How does a small helical protein grip a surface where oily and polar groups lie side by side? This site offers methionines and prolines, interspersed with charged side chains and exposed backbone. Covering the oily parts sheds water favorably, but any polar group buried along the way needs a new partner.

The target is a nuclear transport factor 2 family protein from a Chloroflexota bacterium, possibly a single domain of it, and the binder is a 64-residue minibinder. All structures and binding outcomes here are computed predictions, and none has been measured.

Target sequence: MGKDIDEIVAMERRLWSSANDPKVYEQVIADGGISVIEPMGVVEKQQAVAMSAKGKPFRDVKITDLVVREFAPDCVVLAYHGQGRHEDQENTYHGTICSTYLKRDGRWQLVATAHQPWKPNGSGGAQKRG

Starting binder: MSERQREFLEEVREILRRDPGNFIDRLARLVVANPDDPEIQELAAQFELSFPELREALERYRAA

Predicted structure:
């Protein structure tokens, strides 16, 4: 139980840190798995794998406000605030992530994930005063 | 969502179908081809939130 959750969180972190590695995407995402990334909408597994080939990995990845729901022994939903930055960029990505994993044949697989990016109020200037 | 924005997003989805490995570069080219269209630039800002690397690509094509 706790070992399964640790494994799933590690799989999420790997998708962030290996966002340039199609093998990781192919390994983590289930066949038929989908990603919802607005304003583009639904991205199919094969599209996500292909996109990662020229992707940039995130560094300094932080997962906060983690919520885990174990709907069945083989079905886990997790939601969290994620942040990270690409190594060659100053801008930090922030997003609320909701991911659903199923365990099949002894292996956890990502069947659905939704990414809600947002701009933090304090990151760019709301708290800056002259 | 406007008809202009729906047409733009269909072009973006065509990039995903035909050439997903070059998605960011192709998207950046499509955005800079419409520099005076505020509806497309609004979508570009949303894409930058989802794909931070788009900003760098936009800077390259706007400078060229």
């Amino acid at each position: 139980m706790g070992k399964d959750i640790d494994e799933i969180v590690a799989m999420e972190r790997r998708l962030w840190s290996s966002a340039n590695d199609p093998k990781v995407y192919e390994q983590v995402i289930a066949d038929g798995g989908i990603s919802v990334i607005e304003p583009m909408g639904v991205v199919e597994k094969q599209q996500a794998v292909a996109m990662s080939a020229k992707g940039k990995p995130f560094r300094d990845v932080k997962i906060t406000d983690l919520v885990v729901r174990e709907f069945a022994p083989d079905c886990v939903v997790l939601a969290y605030h994620g942040q990270g930055r690409h190594e060659d960029q100053e801008n930090t990505y922030h997003g609320t992530i909701c991911s659903t994993y199923l365990k099949r044949d002894g292996r956890w697989q990502l069947v659905a994930t939704a990414h809600q990016p947002w701009k933090p109020n304090g990151s760019g200037g709301a708290q800056k005063r002259g | 969502m406007s008809e202009r924005q729906r047409e733009f997003l269909e072009e973006v989805r065509e990039i995903l179908r035909r050439d997903p490995g070059n998605f960011i570069d192709r998207l950046a080219r499509l955005v800079v081809a419409n520099p005076d269209d505020p509806e497309i630039q609004e979508l570009a800002a949303q894409f930058e939130l989802s794909f931070p690397e788009l900003r760098e690509a936009l800077e390259r094509y706007r400078a060229a």

Each variant makes one replacement in the binder and is compared with the reference, the best design so far. The starting binder is the first reference.

## Variant 1: F23W

Problem: Would swapping the reference for the F23W variant improve predicted binding?

Solution: No, it is a lateral change. Phe23, in the binder's second helix, rests against target Met40 and Met51. The larger tryptophan keeps Met51 and hydrogen-bonds to its backbone, but leaves Met40, and the pose shifts. Binder Arg13 gains contact with Met40 while Leu16 and Phe51 lose it; Leu16 reaches target Ala50, and binder Asn22 loses its hydrogen bond to target Lys54. Gains and losses appear to cancel, and Phe23 stays.

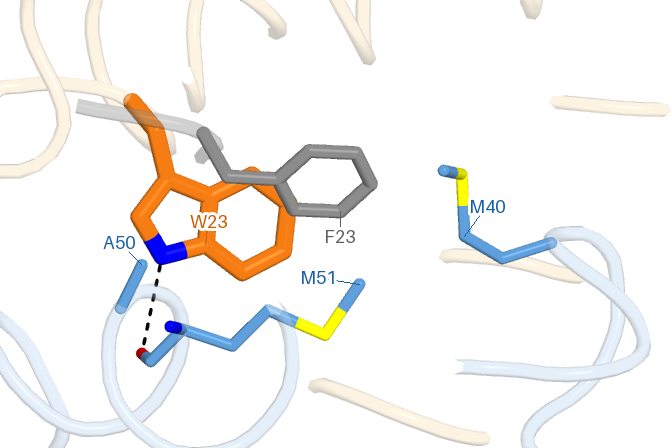
F23W near target Met40, Ala50 and Met51, with the old side chain gray, the new one orange and target residues blue. Here and below, any dashes link polar atoms that lie close in one sampled model; only those that persist from model to model count as bonds in the text.

## Variant 2: P20H

Problem: Does P20H damage binding in the model?

Solution: It does, severely. Pro20 lies in the loop after the binder's first helix, against target Ala50. With histidine there, no reliable binding arrangement emerges, so new contacts cannot be read. Proline restricts the backbone, and the loop may need that constraint or lack room for a bigger ring. Pro20 is kept.

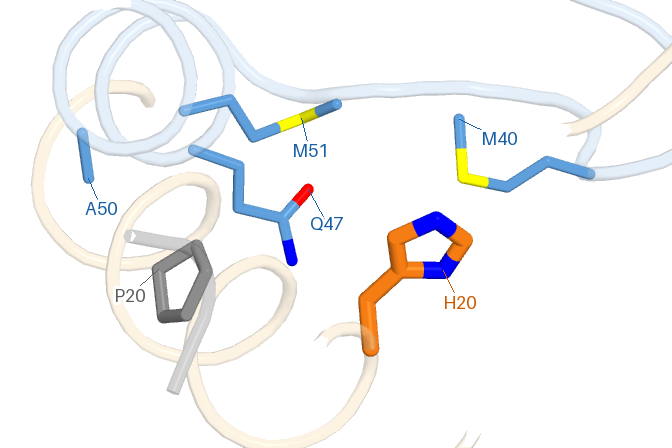
P20H laid onto the reference pose, near target Met40, Gln47, Ala50 and Met51.

## Variant 3: L16M

Problem: Is the L16M variant predicted to be the better binder?

Solution: Yes, it is predicted better. In the binder's first helix, methionine meets the same target residues as leucine: Met40, Gln47 and Met51. Binder Arg13 also settles against Met40, although Leu43 loosens from target Pro39 and Glu53 loses its hydrogen bond to target His86. With partners unchanged at position 16, the likely explanation is fit: an unbranched, flexible chain can mold itself to the target's methionines. This variant becomes the reference.

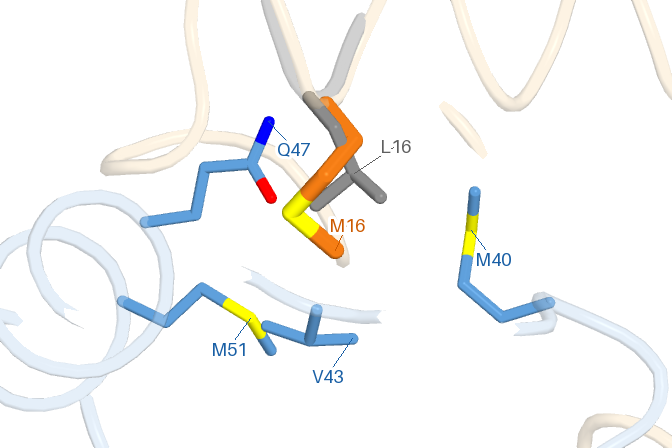
L16M beside target Met40, Val43, Gln47 and Met51.

## Variant 4: F47Y

Problem: Would F47Y likely compromise the binder's hold?

Solution: Yes, the predicted hold weakens. Phe47, in the binder's third helix, covers target Pro39 and Met40, and tyrosine does too, so the contacts alone do not explain the loss. The added hydroxyl gains no hydrogen bond to the target and may be costly to accommodate in these oily surroundings. Phe47 remains.

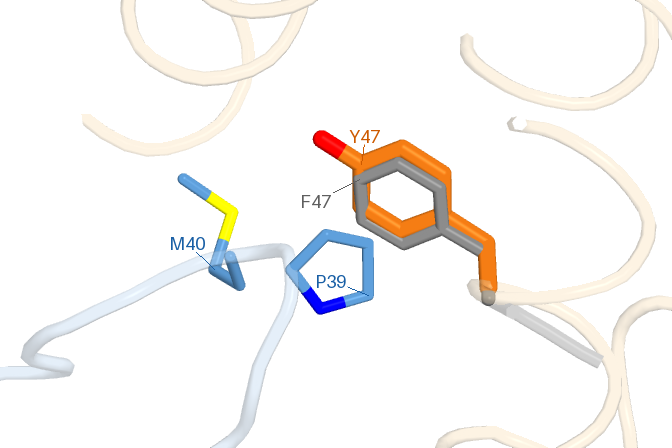
F47Y against target Pro39 and Met40.

## Variant 5: R55D

Problem: Is the R55D variant expected to bind more strongly than the reference, or more weakly?

Solution: Neither; it is predicted to bind about equally. Arg55, in the binder's fourth helix, only grazes target Glu90 and Asn91, and aspartate just brushes Asn91. Binder Leu9 also slips from target Pro39. Tolerance of a charge reversal suggests that this peripheral side chain contributes little here. The reference is unchanged.

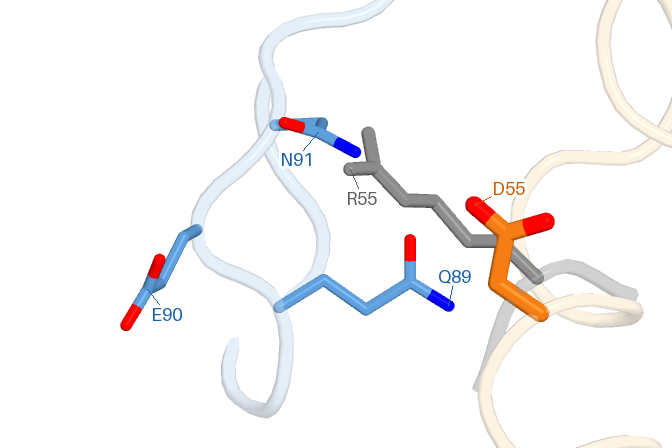
R55D near target Gln89, Glu90 and Asn91.

## Variant 6: L43I

Problem: Would adopting L43I give us a better binder in the model?

Solution: No, it is a sideways step. Leu43, in the binder's third helix, now only skims target Pro39, as does isoleucine. Moving the branch point preserves size and oiliness, and probably matters little at such a distance. Leu43 is retained.

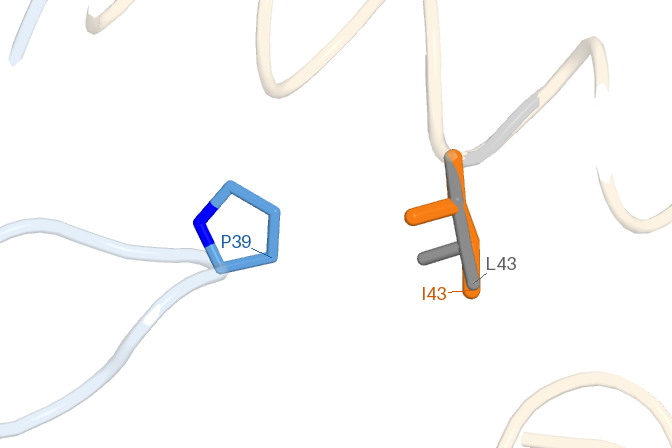
L43I near target Pro39.

## Variant 7: P20F

Problem: Does P20F harm predicted binding?

Solution: It does; the variant fares far worse. The binder's loop proline now nestles against target Gln47 and Ala50, whereas with phenylalanine the model cannot place the binder with any certainty. Since both a polar ring and an oily one fail, polarity is an unlikely cause. Excess bulk or lost backbone rigidity would fit both results. Pro20 stays.

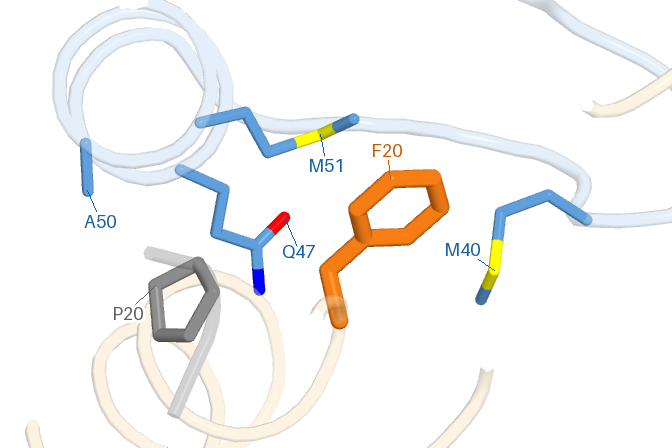
P20F superimposed on the reference pose, near target Met40, Gln47, Ala50 and Met51.

## Variant 8: N22D

Problem: Does the N22D variant come out as the better predicted binder?

Solution: No, the two are comparable. Asn22, in the same binder loop, hydrogen-bonds to target Lys54, and aspartate turns that link into a salt bridge. Charged groups pay more to give up their water, which may offset the added attraction. The reference keeps Asn22.

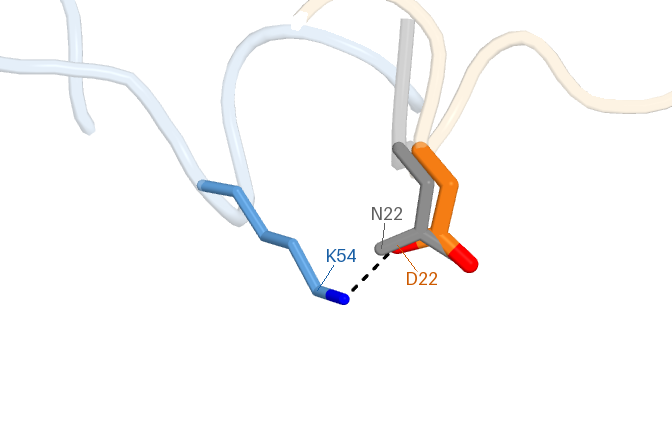
N22D beside target Lys54.

## Variant 9: F47G

Problem: Is F47G likely to loosen the binder's grip?

Solution: Yes, the predicted grip is far weaker. Binder Phe47 spans target Pro39 and Met40, while glycine makes only a faint contact with Pro39. Binder Arg13 also stops leaning on Met40. Removing the ring probably leaves a hollow in the interface, and glycine may destabilize the helix too. The replacement is discarded.

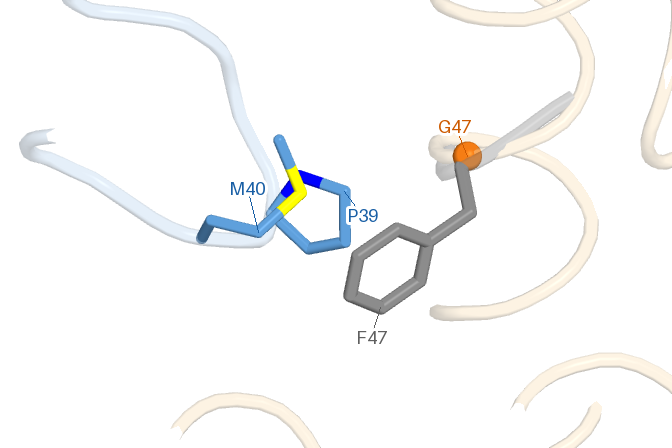
F47G near target Pro39 and Met40.

## Variant 10: L9Y

Problem: Which better describes the L9Y variant in the model, a stronger binder or a weaker one?

Solution: A much weaker one. Leu9, in the binder's first helix, touches target Pro39. Tyrosine keeps that contact, reaches Met40 and hydrogen-bonds to its backbone. The backbone of binder Met16 gains a hydrogen bond to target Gln47, while binder Pro52 loses touch with target Phe58. These mostly added contacts do not explain the drop, though the bulky ring may strain the fit. Leu9 stays.

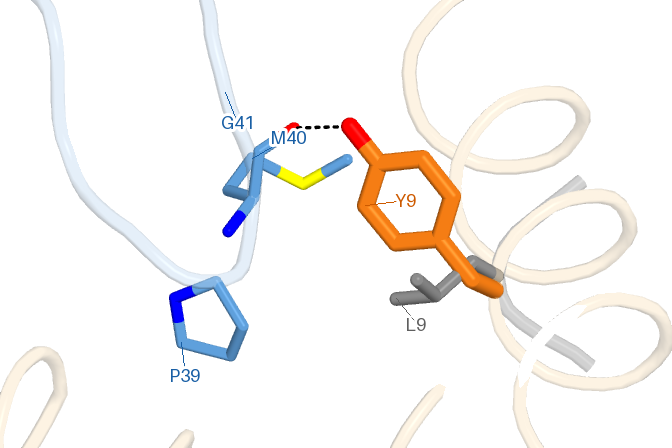
L9Y beside target Pro39, Met40 and Gly41.

## Variant 11: F47V

Problem: Would trading the reference for the F47V variant improve predicted binding?

Solution: No, it is a large setback. Valine preserves the binder's contact with target Pro39 but, unlike phenylalanine, falls short of Met40. Oiliness alone seems insufficient without the reach of a ring, and valine's branching close to the backbone also suits helices poorly. Phe47 is kept.

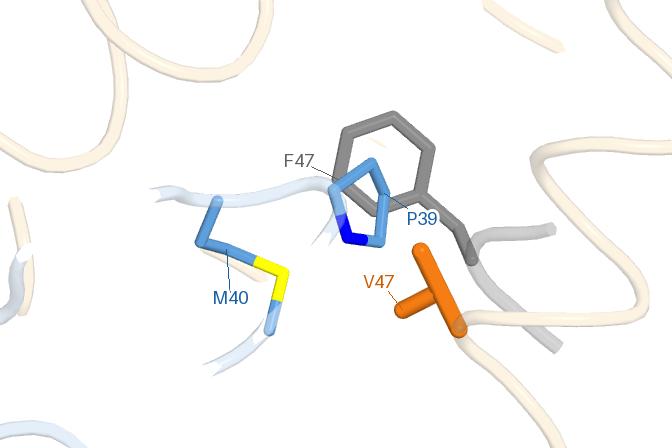
F47V near target Pro39 and Met40.

## Variant 12: R55K

Problem: Does R55K damage the computed binding?

Solution: It does not; binding is predicted to hold steady. Binder Arg55 lightly brushes target Glu90 and Asn91, and lysine brushes only Asn91. Keeping the positive charge does about as well as reversing it, supporting the idea that charge matters little here. Arg55 remains.

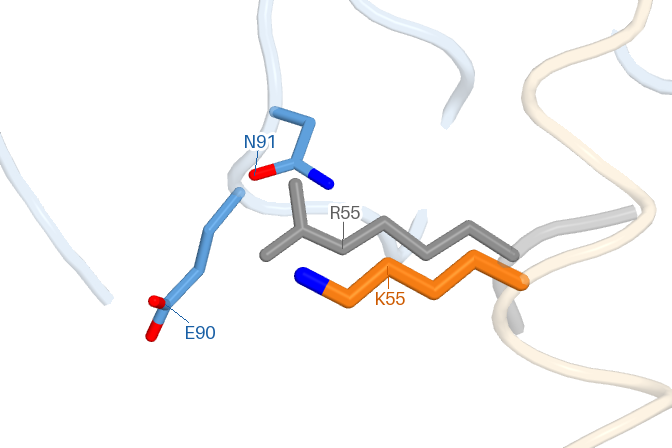
R55K near target Glu90 and Asn91.

## Variant 13: E53L

Problem: Is the E53L variant predicted to outperform the reference?

Solution: Yes, it is predicted to bind better. Glu53, in the binder's fourth helix, lies against target His86 without the hydrogen bond it had at the start. Leucine keeps that contact and adds target Gly55 and Lys56. Binder Arg55 gains a hydrogen bond to target Asn91, while Pro52 parts from target Phe58. Leucine probably suits the histidine ring and lysine's hydrocarbon stem better than an unpaired charge does. The reference now carries L16M/E53L.

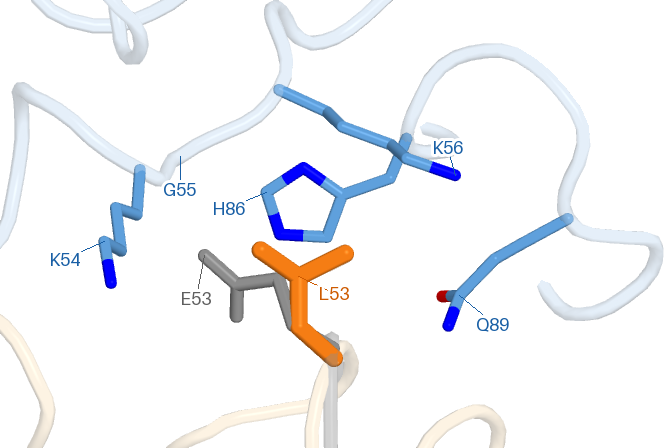
E53L among target Lys54, Gly55, Lys56, His86 and Gln89.

## Variant 14: F47Q

Problem: Would F47Q be expected to compromise the hold on the target?

Solution: Yes, the modelled hold suffers greatly. Glutamine retains the binder's contact with target Pro39 but gives up Met40. Binder Gln46 also leaves Pro39, and target Gln89 exchanges a hydrogen bond with the backbone of binder Pro52 for one with binder Glu56. Taken with tyrosine, glycine and valine, this suggests that the position needs both reach and a wholly nonpolar side chain. Phe47 stays.

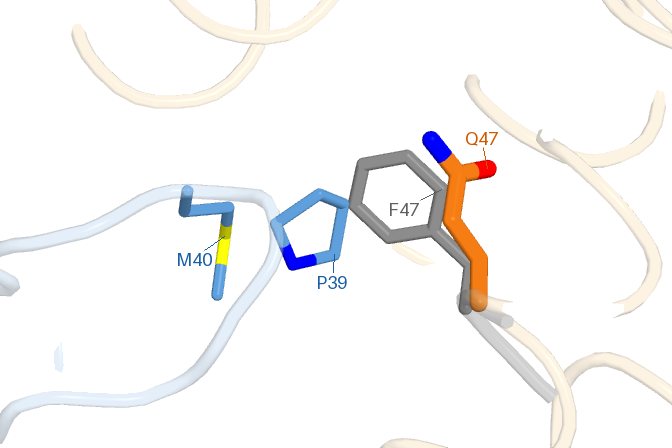
F47Q near target Pro39 and Met40.

## Variant 15: R13P

Problem: Is the R13P variant a stronger or a weaker predicted binder than the reference?

Solution: A far weaker one. Arg13, in the binder's first helix, hydrogen-bonds to the backbone of target Pro39 and Met40 and lies along Met40. With proline, the prediction settles on no trustworthy complex. Proline cannot donate those bonds and tends to break helices, so either effect could be responsible. Arg13 is retained.

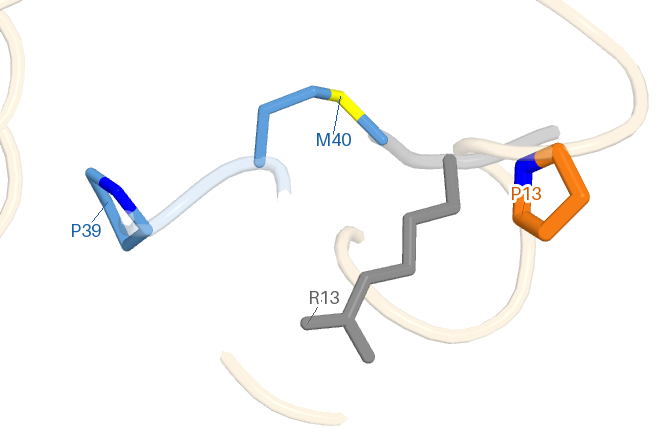
R13P laid onto the reference pose, near target Pro39 and Met40.

## Variant 16: L9I

Problem: Would switching to the L9I variant improve binding in the model?

Solution: No, the result is about level. Isoleucine in the binder's first helix meets target Pro39 more lightly than leucine does, and the backbone hydrogen bond from binder Pro52 to target Gln89 disappears. Alongside L9Y, this suggests that avoiding bulk at position 9 matters more than close contact. Leu9 is kept.

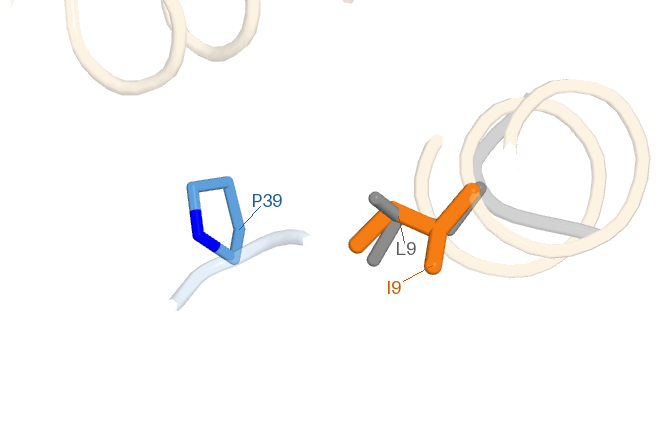
L9I near target Pro39.

## What the target asks of a binder

The best design overall carries L16M/E53L. It is predicted to bind far better than the starting binder, and its interface is modelled with confidence.

Final binder: MSERQREFLEEVREIMRRDPGNFIDRLARLVVANPDDPEIQELAAQFELSFPLLREALERYRAA

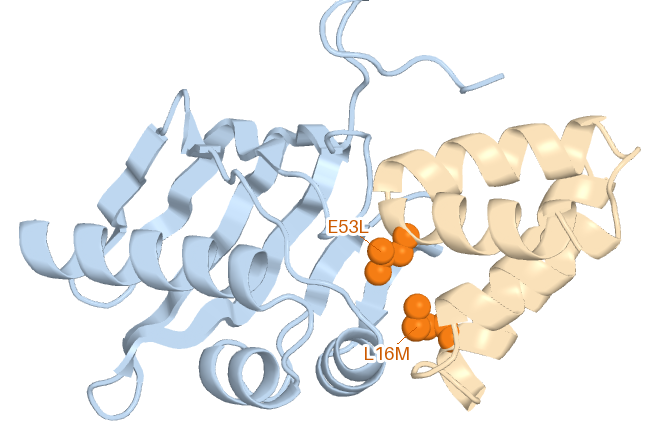
The final complex, with the target pale blue, the binder pale orange and the side chains that differ from the start as orange spheres.

The predictions favor close nonpolar coverage of target Pro39, Met40 and Met51. On the binder, that means phenylalanine at 47 and flexible methionine at 16, supported by Phe23 and the untested Phe51. They also favor keeping Arg13, which bonds to the target's backbone, and Pro20 in the loop. Near target Gly55, Lys56 and His86, leucine at binder position 53 is preferred to glutamate.

The modelled interface is more forgiving at binder positions 22, 43 and 55, and accepts tryptophan at 23 or isoleucine at 9 without gain. The predictions argue against smaller or more polar side chains at 47, aromatic rings at 20, tyrosine at 9 and proline at 13. An extra hydrogen bond or salt bridge is no guarantee of progress: the predicted gains come from well-fitted nonpolar side chains at positions already touching the target.